# Design review: a minibinder against the flagellar secretion chaperone FliS

The binder covers a mostly helical surface of FliS from Idiomarinaceae, where hydrophobic side chains lie among polar and charged ones. It is an 87-residue minibinder that meets this surface mainly through its helices 1 and 4. All structures and outcomes here come from computation rather than experiment.

Target sequence: MKKGLNAYKQVGVRDQLGAADAYQVIQMLMQGGIDRMVMAKAAIERKDLSAKSEHISRAIAIVRALNDSLRPVEGGEEITNNLGSLYDFIVDSLSEASRENSVEKIKASQDILSTIKEGWDSIPQDVRQSTLSSHHANAEGF

Starting binder sequence: EEYRKKLMGLLKRFSEKAFEKLLEEFAKIEGEDVAKDIKEEFDKAKDEKAIKKLLEKAAKIFKGEPNTEFFMYFFIMMKIYFKARQQ

Predicted structure:
């Protein structure tokens, strides 16, 4: 939670933090990471290596926040471990891409995060609202 | 390219394992017949329309379950495995 809060501050979503908004925060982080990877590729293509370094550093911070947001759930540890491994691989790949100025390694990282985001976005709205309603009921009861 | 193909292969392997685990947990809750039906529909799904209908069907089964985060990962891994399988 604390490490995820730092990433939230970095992407300007602090005011929207709350248990009820967790789905939206993760969705915004995923999009933010993708956007930074797109910007890094463009920066490499125009040979602006200072901008590339900044965008990759921000993308890495976002992916680490996504990894830190994973909650180990009994019975679901293998699933969260696999997703965490994908996030770790993205961080390693972005680090290599920055060192090598490799648009292709950034694109590979982007493809992975985009696929994860498509899965996240595919959760039906009814399930999202039920989850949000449950959190809101608990928060309202304070 | 070769780097991307390696990466998609890892994605396919991870998502397949996660999907199998989720079906095992689903069978404990809803019964093996329901889990078998979901697996059969997934195996037969050939396009995005079929997988979207299956995801919607599965979501109605899981609606209101206390372990919503677990179900969200189920949907993510099912979608990822489907896309990786289409390569």
């Amino acid at each position: 939670m604390k490490k995820g809060l730092n990433a939230y501050k970095q992407v300007g979503v602090r005011d929207q933090l709350g248990a009820a908004d967790a789905y939206q925060v993760i969705q915004m982080l995923m999009q933010g990471g993708i956007d930074r990877m797109v910007m890094a590729k463009a920066a490499i293509e125009r040979k602006d290596l200072s901008a590339k370094s900044e965008h990759i550093s921000r993308a890495i911070a976002i992916v680490r926040a996504l990894n830190d947001s994973l909650r180990p759930v009994e019975g679901g540890e293998e699933i969260t471990n696999n997703l965490g491994s994908l996030y770790d691989f993205i961080v390693d790949s972005l680090s290599e891409a920055s060192r090598e100025n490799s648009v292709e390694k950034i694109k590979a990282s982007q493809d992975i995060l985009s696929t994860i985001k498509e899965g996240w976005d595919s959760i039906p709205q009814d399930v999202r609202q039920s989850t949000l309603s449950s959190h809101h009921a608990n928060a309202e009861g304070f | 390219e070769e780097y991307r193909k390696k990466l998609m292969g890892l994605l396919k392997r991870f998502s397949e394992k996660a999907f199998e685990k989720l079906l095992e947990e689903f069978a404990k809750i809803e019964g093996e017949d329901v889990a078998k039906d979901i697996k059969e529909e997934f195996d037969k799904a050939k396009d995005e329309k079929a997988i979207k209908k299956l995801l919607e069907k599965a979501a109605k089964i899981f609606k209101g379950e206390p372990n919503t985060e677990f179900f969200m990962y189920f949907f993510i891994m099912m979608k990822i495995y489907f896309k990786a399988r289409q390569q």

## 1. F62->V

The F62->V form of the binder is predicted to grip the target far more tightly than the starting design. In helix 3, phenylalanine makes no steady target contact, and valine only grazes target V127. Elsewhere, binder K79 gains a hydrogen bond to target S122, so the smaller side chain may help by letting helix 4 settle against FliS. This candidate becomes the running best.

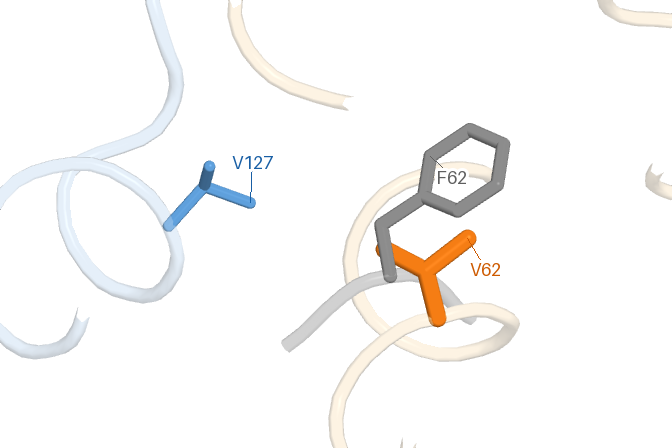
F62->V beside target V127, with the old side chain in gray, the new one in orange and target residues in blue. Throughout, dashed lines are the polar contacts of just the one model drawn; the discussion ignores those that don't recur across predictions.

## 2. L11->N

L11->N is predicted to make a far worse binder. Leucine in helix 1 rests against target L86 and T115, whereas asparagine keeps only L86. The likely cost is placing a polar amide on a largely hydrophobic patch.

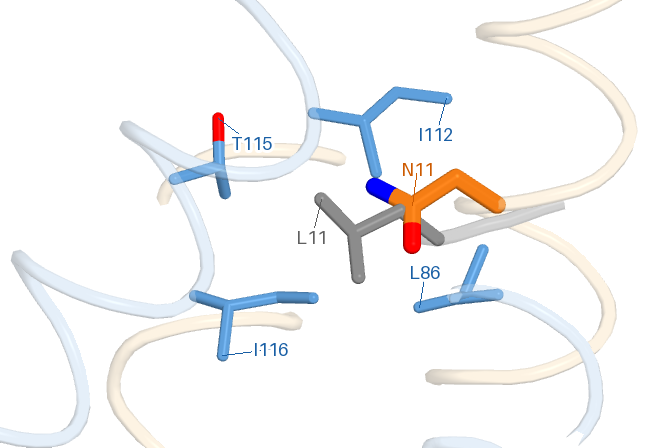
L11->N with target L86, I112, T115 and I116.

## 3. E1->S

In a word, the prediction for E1->S is better. The binder's N-terminal glutamate only brushes target E104, while serine forms a hydrogen bond to it. Trading a like charge for a hydrogen-bond donor plausibly explains the gain, and the replacement joins F62->V in the running best.

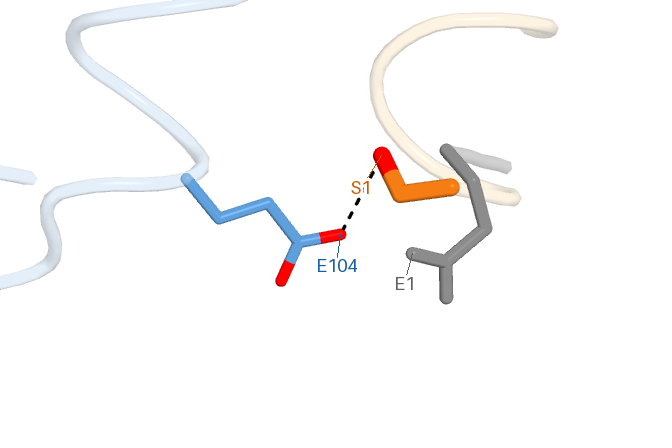
E1->S beside target E104.

## 4. L7->K

With L7->K, the binder is expected to hold the target less strongly. Leucine in helix 1 lies against target A108 and I112, but lysine scarcely reaches I112. Binder M8 also loses target I112, and binder A18 and M77 lose target I79. A charge seems poorly suited to this nonpolar spot.

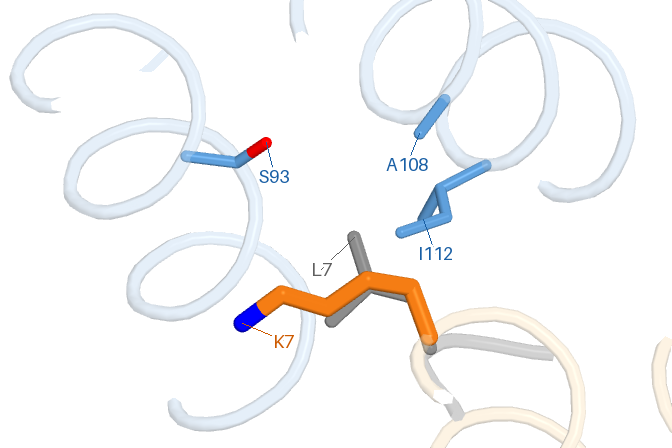
L7->K with target S93, A108 and I112.

## 5. N67->D

As modelled, the N67->D variant binds about as strongly as the running best. Neither residue at this binder loop position has a steady target contact, which may be why the added charge matters little. The running best is unchanged.

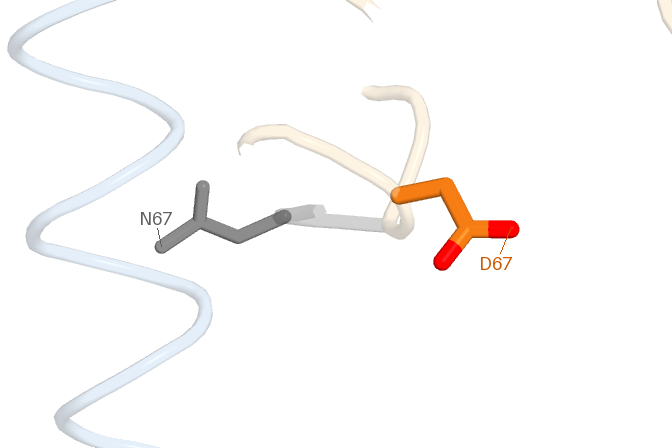
N67->D, with the old binder laid onto the new pose and no target residue close enough to draw.

## 6. T68->Q

The T68->Q form is predicted to grip about as tightly as the running best. Threonine in helix 4 grazes target T131, and the longer glutamine also brushes target V127 and S130. Such light contacts apparently add little, and threonine stays.

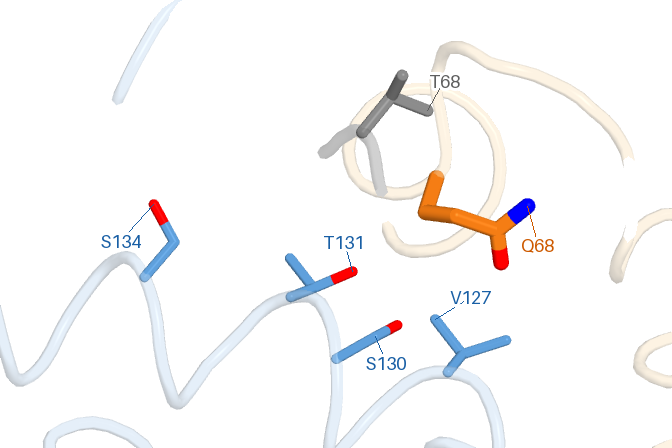
T68->Q with target V127, S130, T131 and S134.

## 7. Y73->E

Y73->E gives a far worse binder in the prediction. The tyrosine in helix 4 sits against target V73 and T80, while glutamate makes only glancing contact with target T80, N82 and L83. Helix 1 contacts also shift, gaining target N82 and S85 but losing ground at target I79 and I112. Exchanging a broad ring for a carboxylate probably removes packing that holds both helices in place.

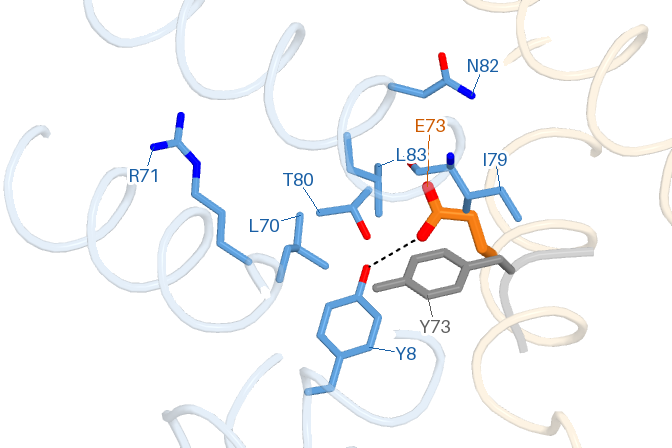
Y73->E with nearby target residues, including I79, T80, N82 and L83.

## 8. I80->H

The computed verdict on I80->H is far worse. Isoleucine in helix 4 fits against target T115 and I116. The variant cannot be placed reliably on FliS, so its contacts are unknown, but a polar ring may be a poor match for a site suited to an aliphatic side chain.

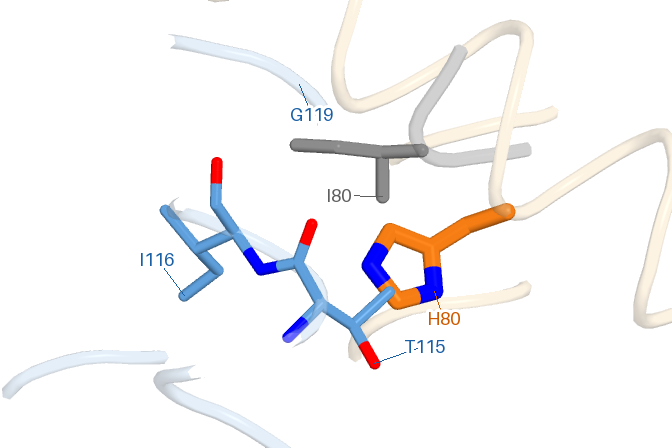
I80->H, with the variant laid onto the earlier design's pose beside target T115, I116 and G119.

## 9. N67->Q

If the binder carries N67->Q, it is expected to bind about as strongly as before. Glutamine just reaches target V127 from the loop, where asparagine has no steady partner. That touch seems too slight to matter, and the replacement is not kept.

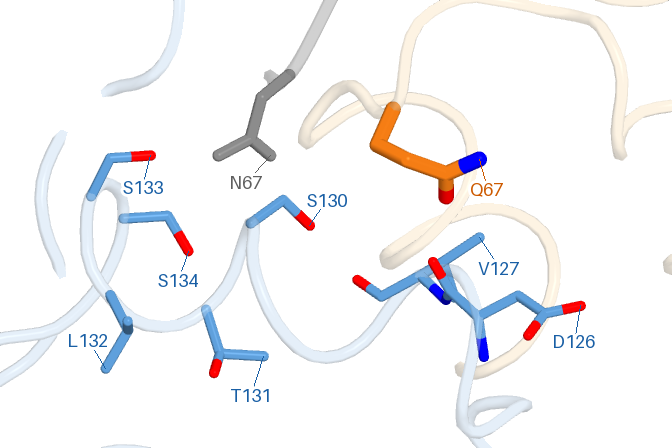
N67->Q with nearby target residues, including D126, V127, S130 and T131.

## 10. F71->I

In the model, the F71->I variant appears to bind less strongly than the running best. Both side chains in helix 4 only skim target V127, and binder M72 even gains a contact with target H135. The contacts do not explain the decline.

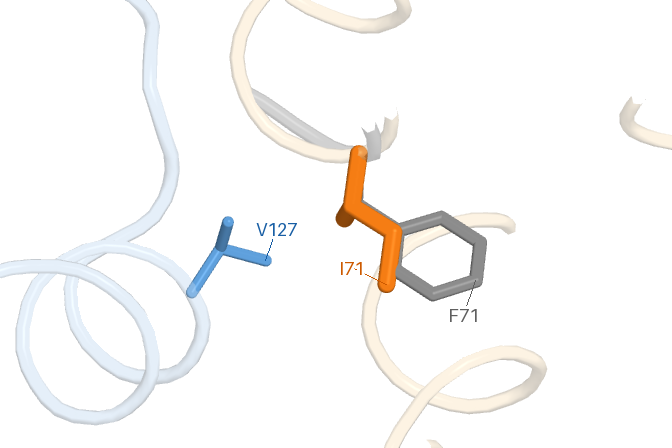
F71->I beside target V127.

## 11. K83->R

The K83->R form has about the same predicted grip as the running best. Lysine and arginine in helix 4 both lie against target E118 and form a salt bridge with it. Either positive side chain seems to serve, and lysine is retained.

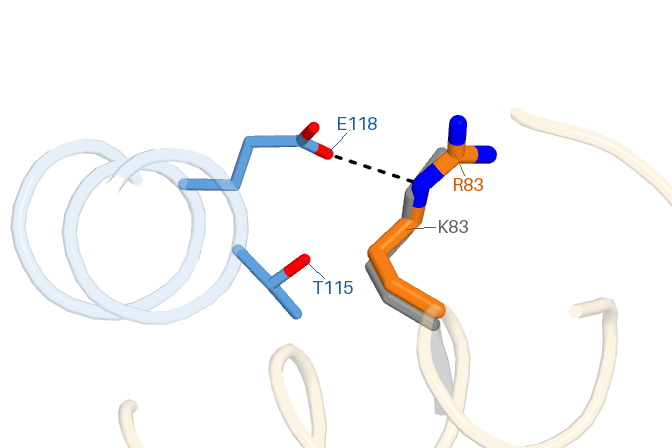
K83->R with target T115 and E118.

## 12. I80->F

I80->F is computed to be a far worse binder. As with histidine, no reliable bound arrangement emerges to compare with isoleucine's packing against target T115 and I116. Phenylalanine is hydrophobic, so polarity alone cannot account for both results. More likely, this site has no room for a rigid ring.

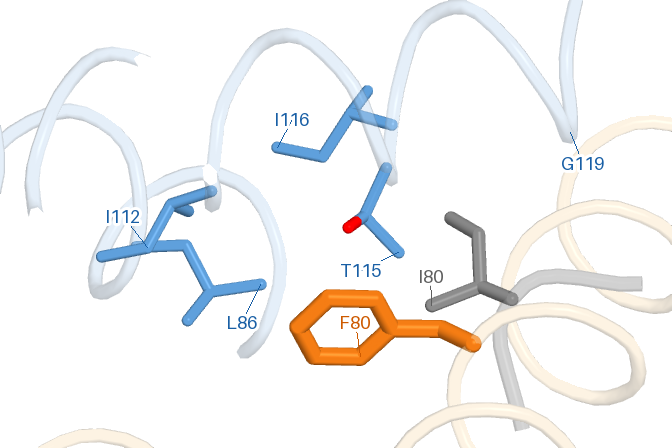
I80->F with target L86, I112, T115, I116 and G119.

## 13. F75->V

Put briefly, the prediction for F75->V is far worse. Phenylalanine in helix 4 covers target P124 and V127, whereas valine meets target S122, I123 and P124 and gives up V127. Binder F71 picks up that residue, while binder M8 loses target I112. The ring probably supplies a broad nonpolar surface that the rearranged contacts cannot replace.

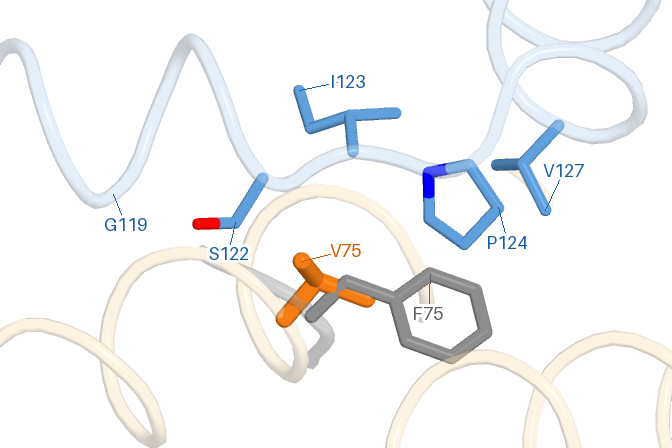
F75->V with target G119, S122, I123, P124 and V127.

## 14. N67->Y

With N67->Y, the binder is expected to bind far less strongly. Neither asparagine nor tyrosine has a steady target contact, so the interface offers no explanation. Since aspartate and glutamine are tolerated here, a bulky ring may disturb the binder's own loop.

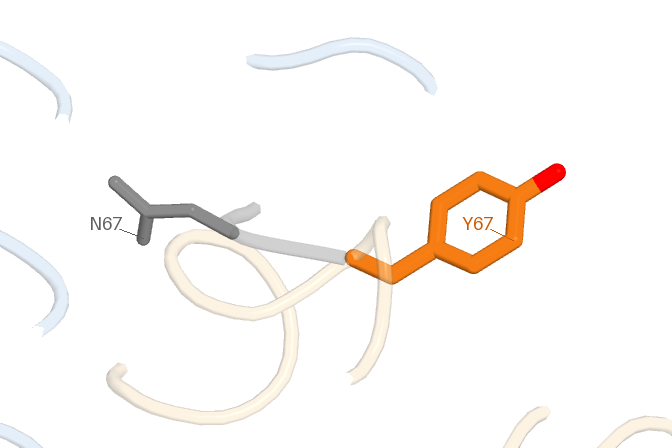
N67->Y, with the old binder laid onto the new pose and no target residue close enough to draw.

## 15. I76->M

As modelled, the I76->M variant binds more strongly than the running best. Both side chains in helix 4 contact target G119, W120 and I123, and binder I80 now reaches G119 too. Flexible, unbranched methionine may fit more closely over the space that glycine leaves on the target helix. The replacement is carried forward with F62->V and E1->S.

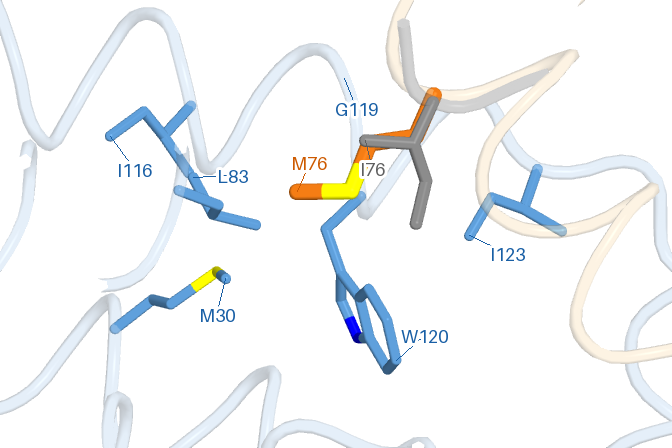
I76->M with nearby target residues, including I116, G119, W120 and I123.

## 16. L7->Q

The L7->Q form is predicted to grip about as tightly as the running best. Leucine here contacts target F89, A108 and I112, and glutamine keeps the first two. Binder M8 gains target D111 and binder K79 gains a hydrogen bond to target S122, while binder I80 loses target G119. The position seems to accept a neutral amide more readily than lysine's charge, although the two are tested in different backgrounds. Leucine stays.

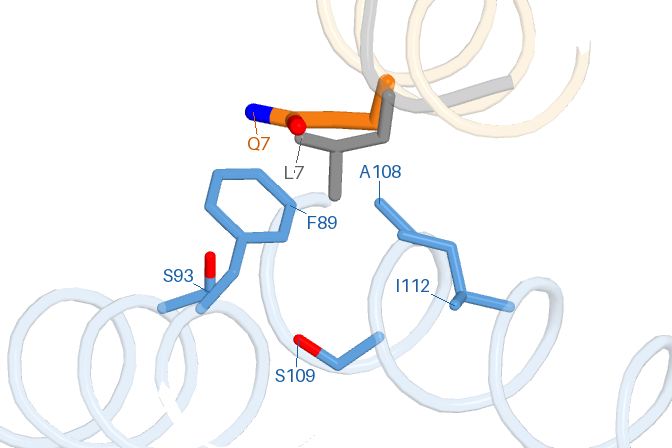
L7->Q with target F89, S93, A108, S109 and I112.

## 17. R4->I

R4->I is predicted to make a worse binder. Arginine in helix 1 contacts target A108 and forms a salt bridge with target D111, despite the like charge of target K107 nearby. Isoleucine rests on target E104 and A108 but cannot form the bridge, and binder L7 loses target F89 and A108. The charge pair probably helps position this end of the helix.

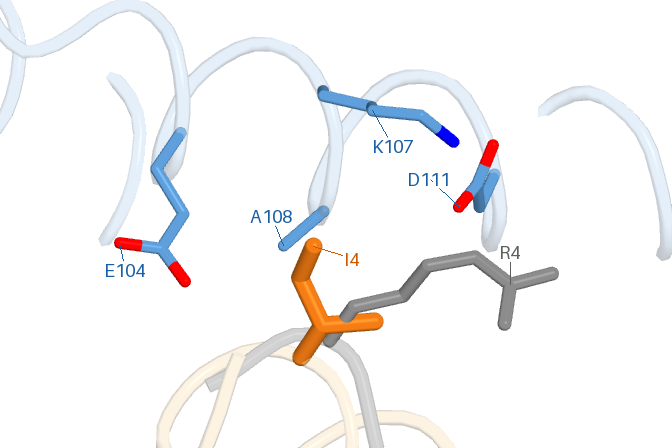
R4->I with target E104, K107, A108 and D111.

## 18. L10->Y

In a word, the predicted effect of L10->Y is neutral. Leucine in helix 1 touches target F89, and tyrosine extends to target L86 as well. There appears to be room for a ring but little benefit from it, so the running best stands.

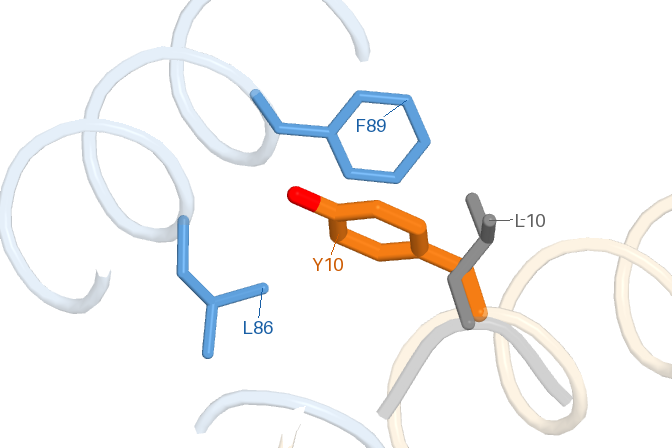
L10->Y with target L86 and F89.

## 19. M72->Q

If the binder carries M72->Q, it is expected to bind about as strongly as the running best. Methionine in helix 4 lies against target W120, I123 and T131. Glutamine contacts target I123 and V127 and forms a hydrogen bond to the V127 backbone, which may offset the lost packing. The replacement is not carried forward.

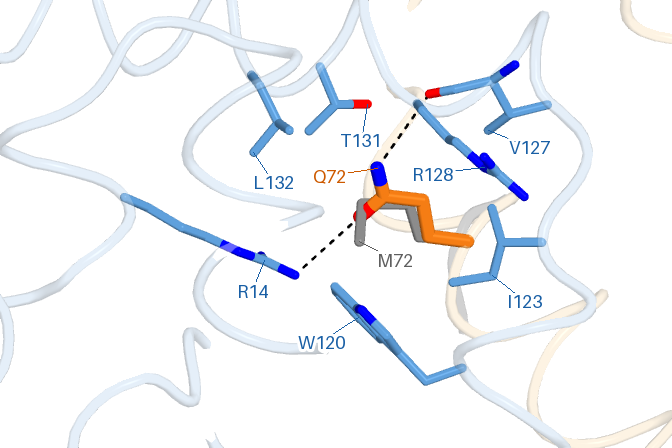
M72->Q with nearby target residues, including W120, I123, V127 and T131.

## The best design and what FliS wants from a binder

The overall best is candidate 15, which combines E1->S, F62->V and I76->M. It is predicted to bind far better than the starting design, with a confidently modelled interface.

Final binder sequence: SEYRKKLMGLLKRFSEKAFEKLLEEFAKIEGEDVAKDIKEEFDKAKDEKAIKKLLEKAAKIVKGEPNTEFFMYFFMMMKIYFKARQQ

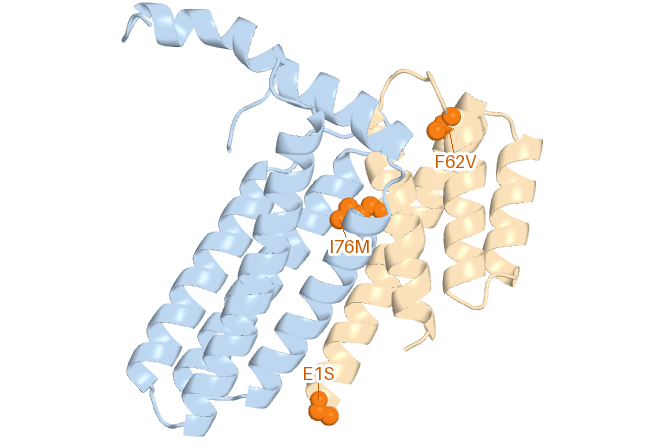
The whole final complex, with the target in pale blue, the binder in pale orange and the side chains that differ from the start as orange spheres.

The predictions favor a closely fitted hydrophobic face on binder helix 4. This means aromatic Y73 against target V73 and T80, aromatic F75 over target P124 and V127, flexible M76 at target G119 and W120, and aliphatic I80 against target T115 and I116. On helix 1, they favor nonpolar L11 against target I112 and T115.

Around that core, they favor complementary polar partners: binder S1 with target E104, binder R4 with target D111, and lysine or arginine at binder position 83 with target E118. Valine is preferred to phenylalanine at binder position 62, and phenylalanine to isoleucine at 71, although neither position makes much direct contact. The binder tolerates glutamine at 7, 67, 68 or 72, aspartate at 67 and tyrosine at 10, each tested singly.

In the binder, the predictions argue most strongly against rings at 80, tyrosine at 67, a polar amide at 11, an acid at 73 and a small side chain at 75. They also disfavor a positive charge at 7 and the loss of the salt bridge at 4.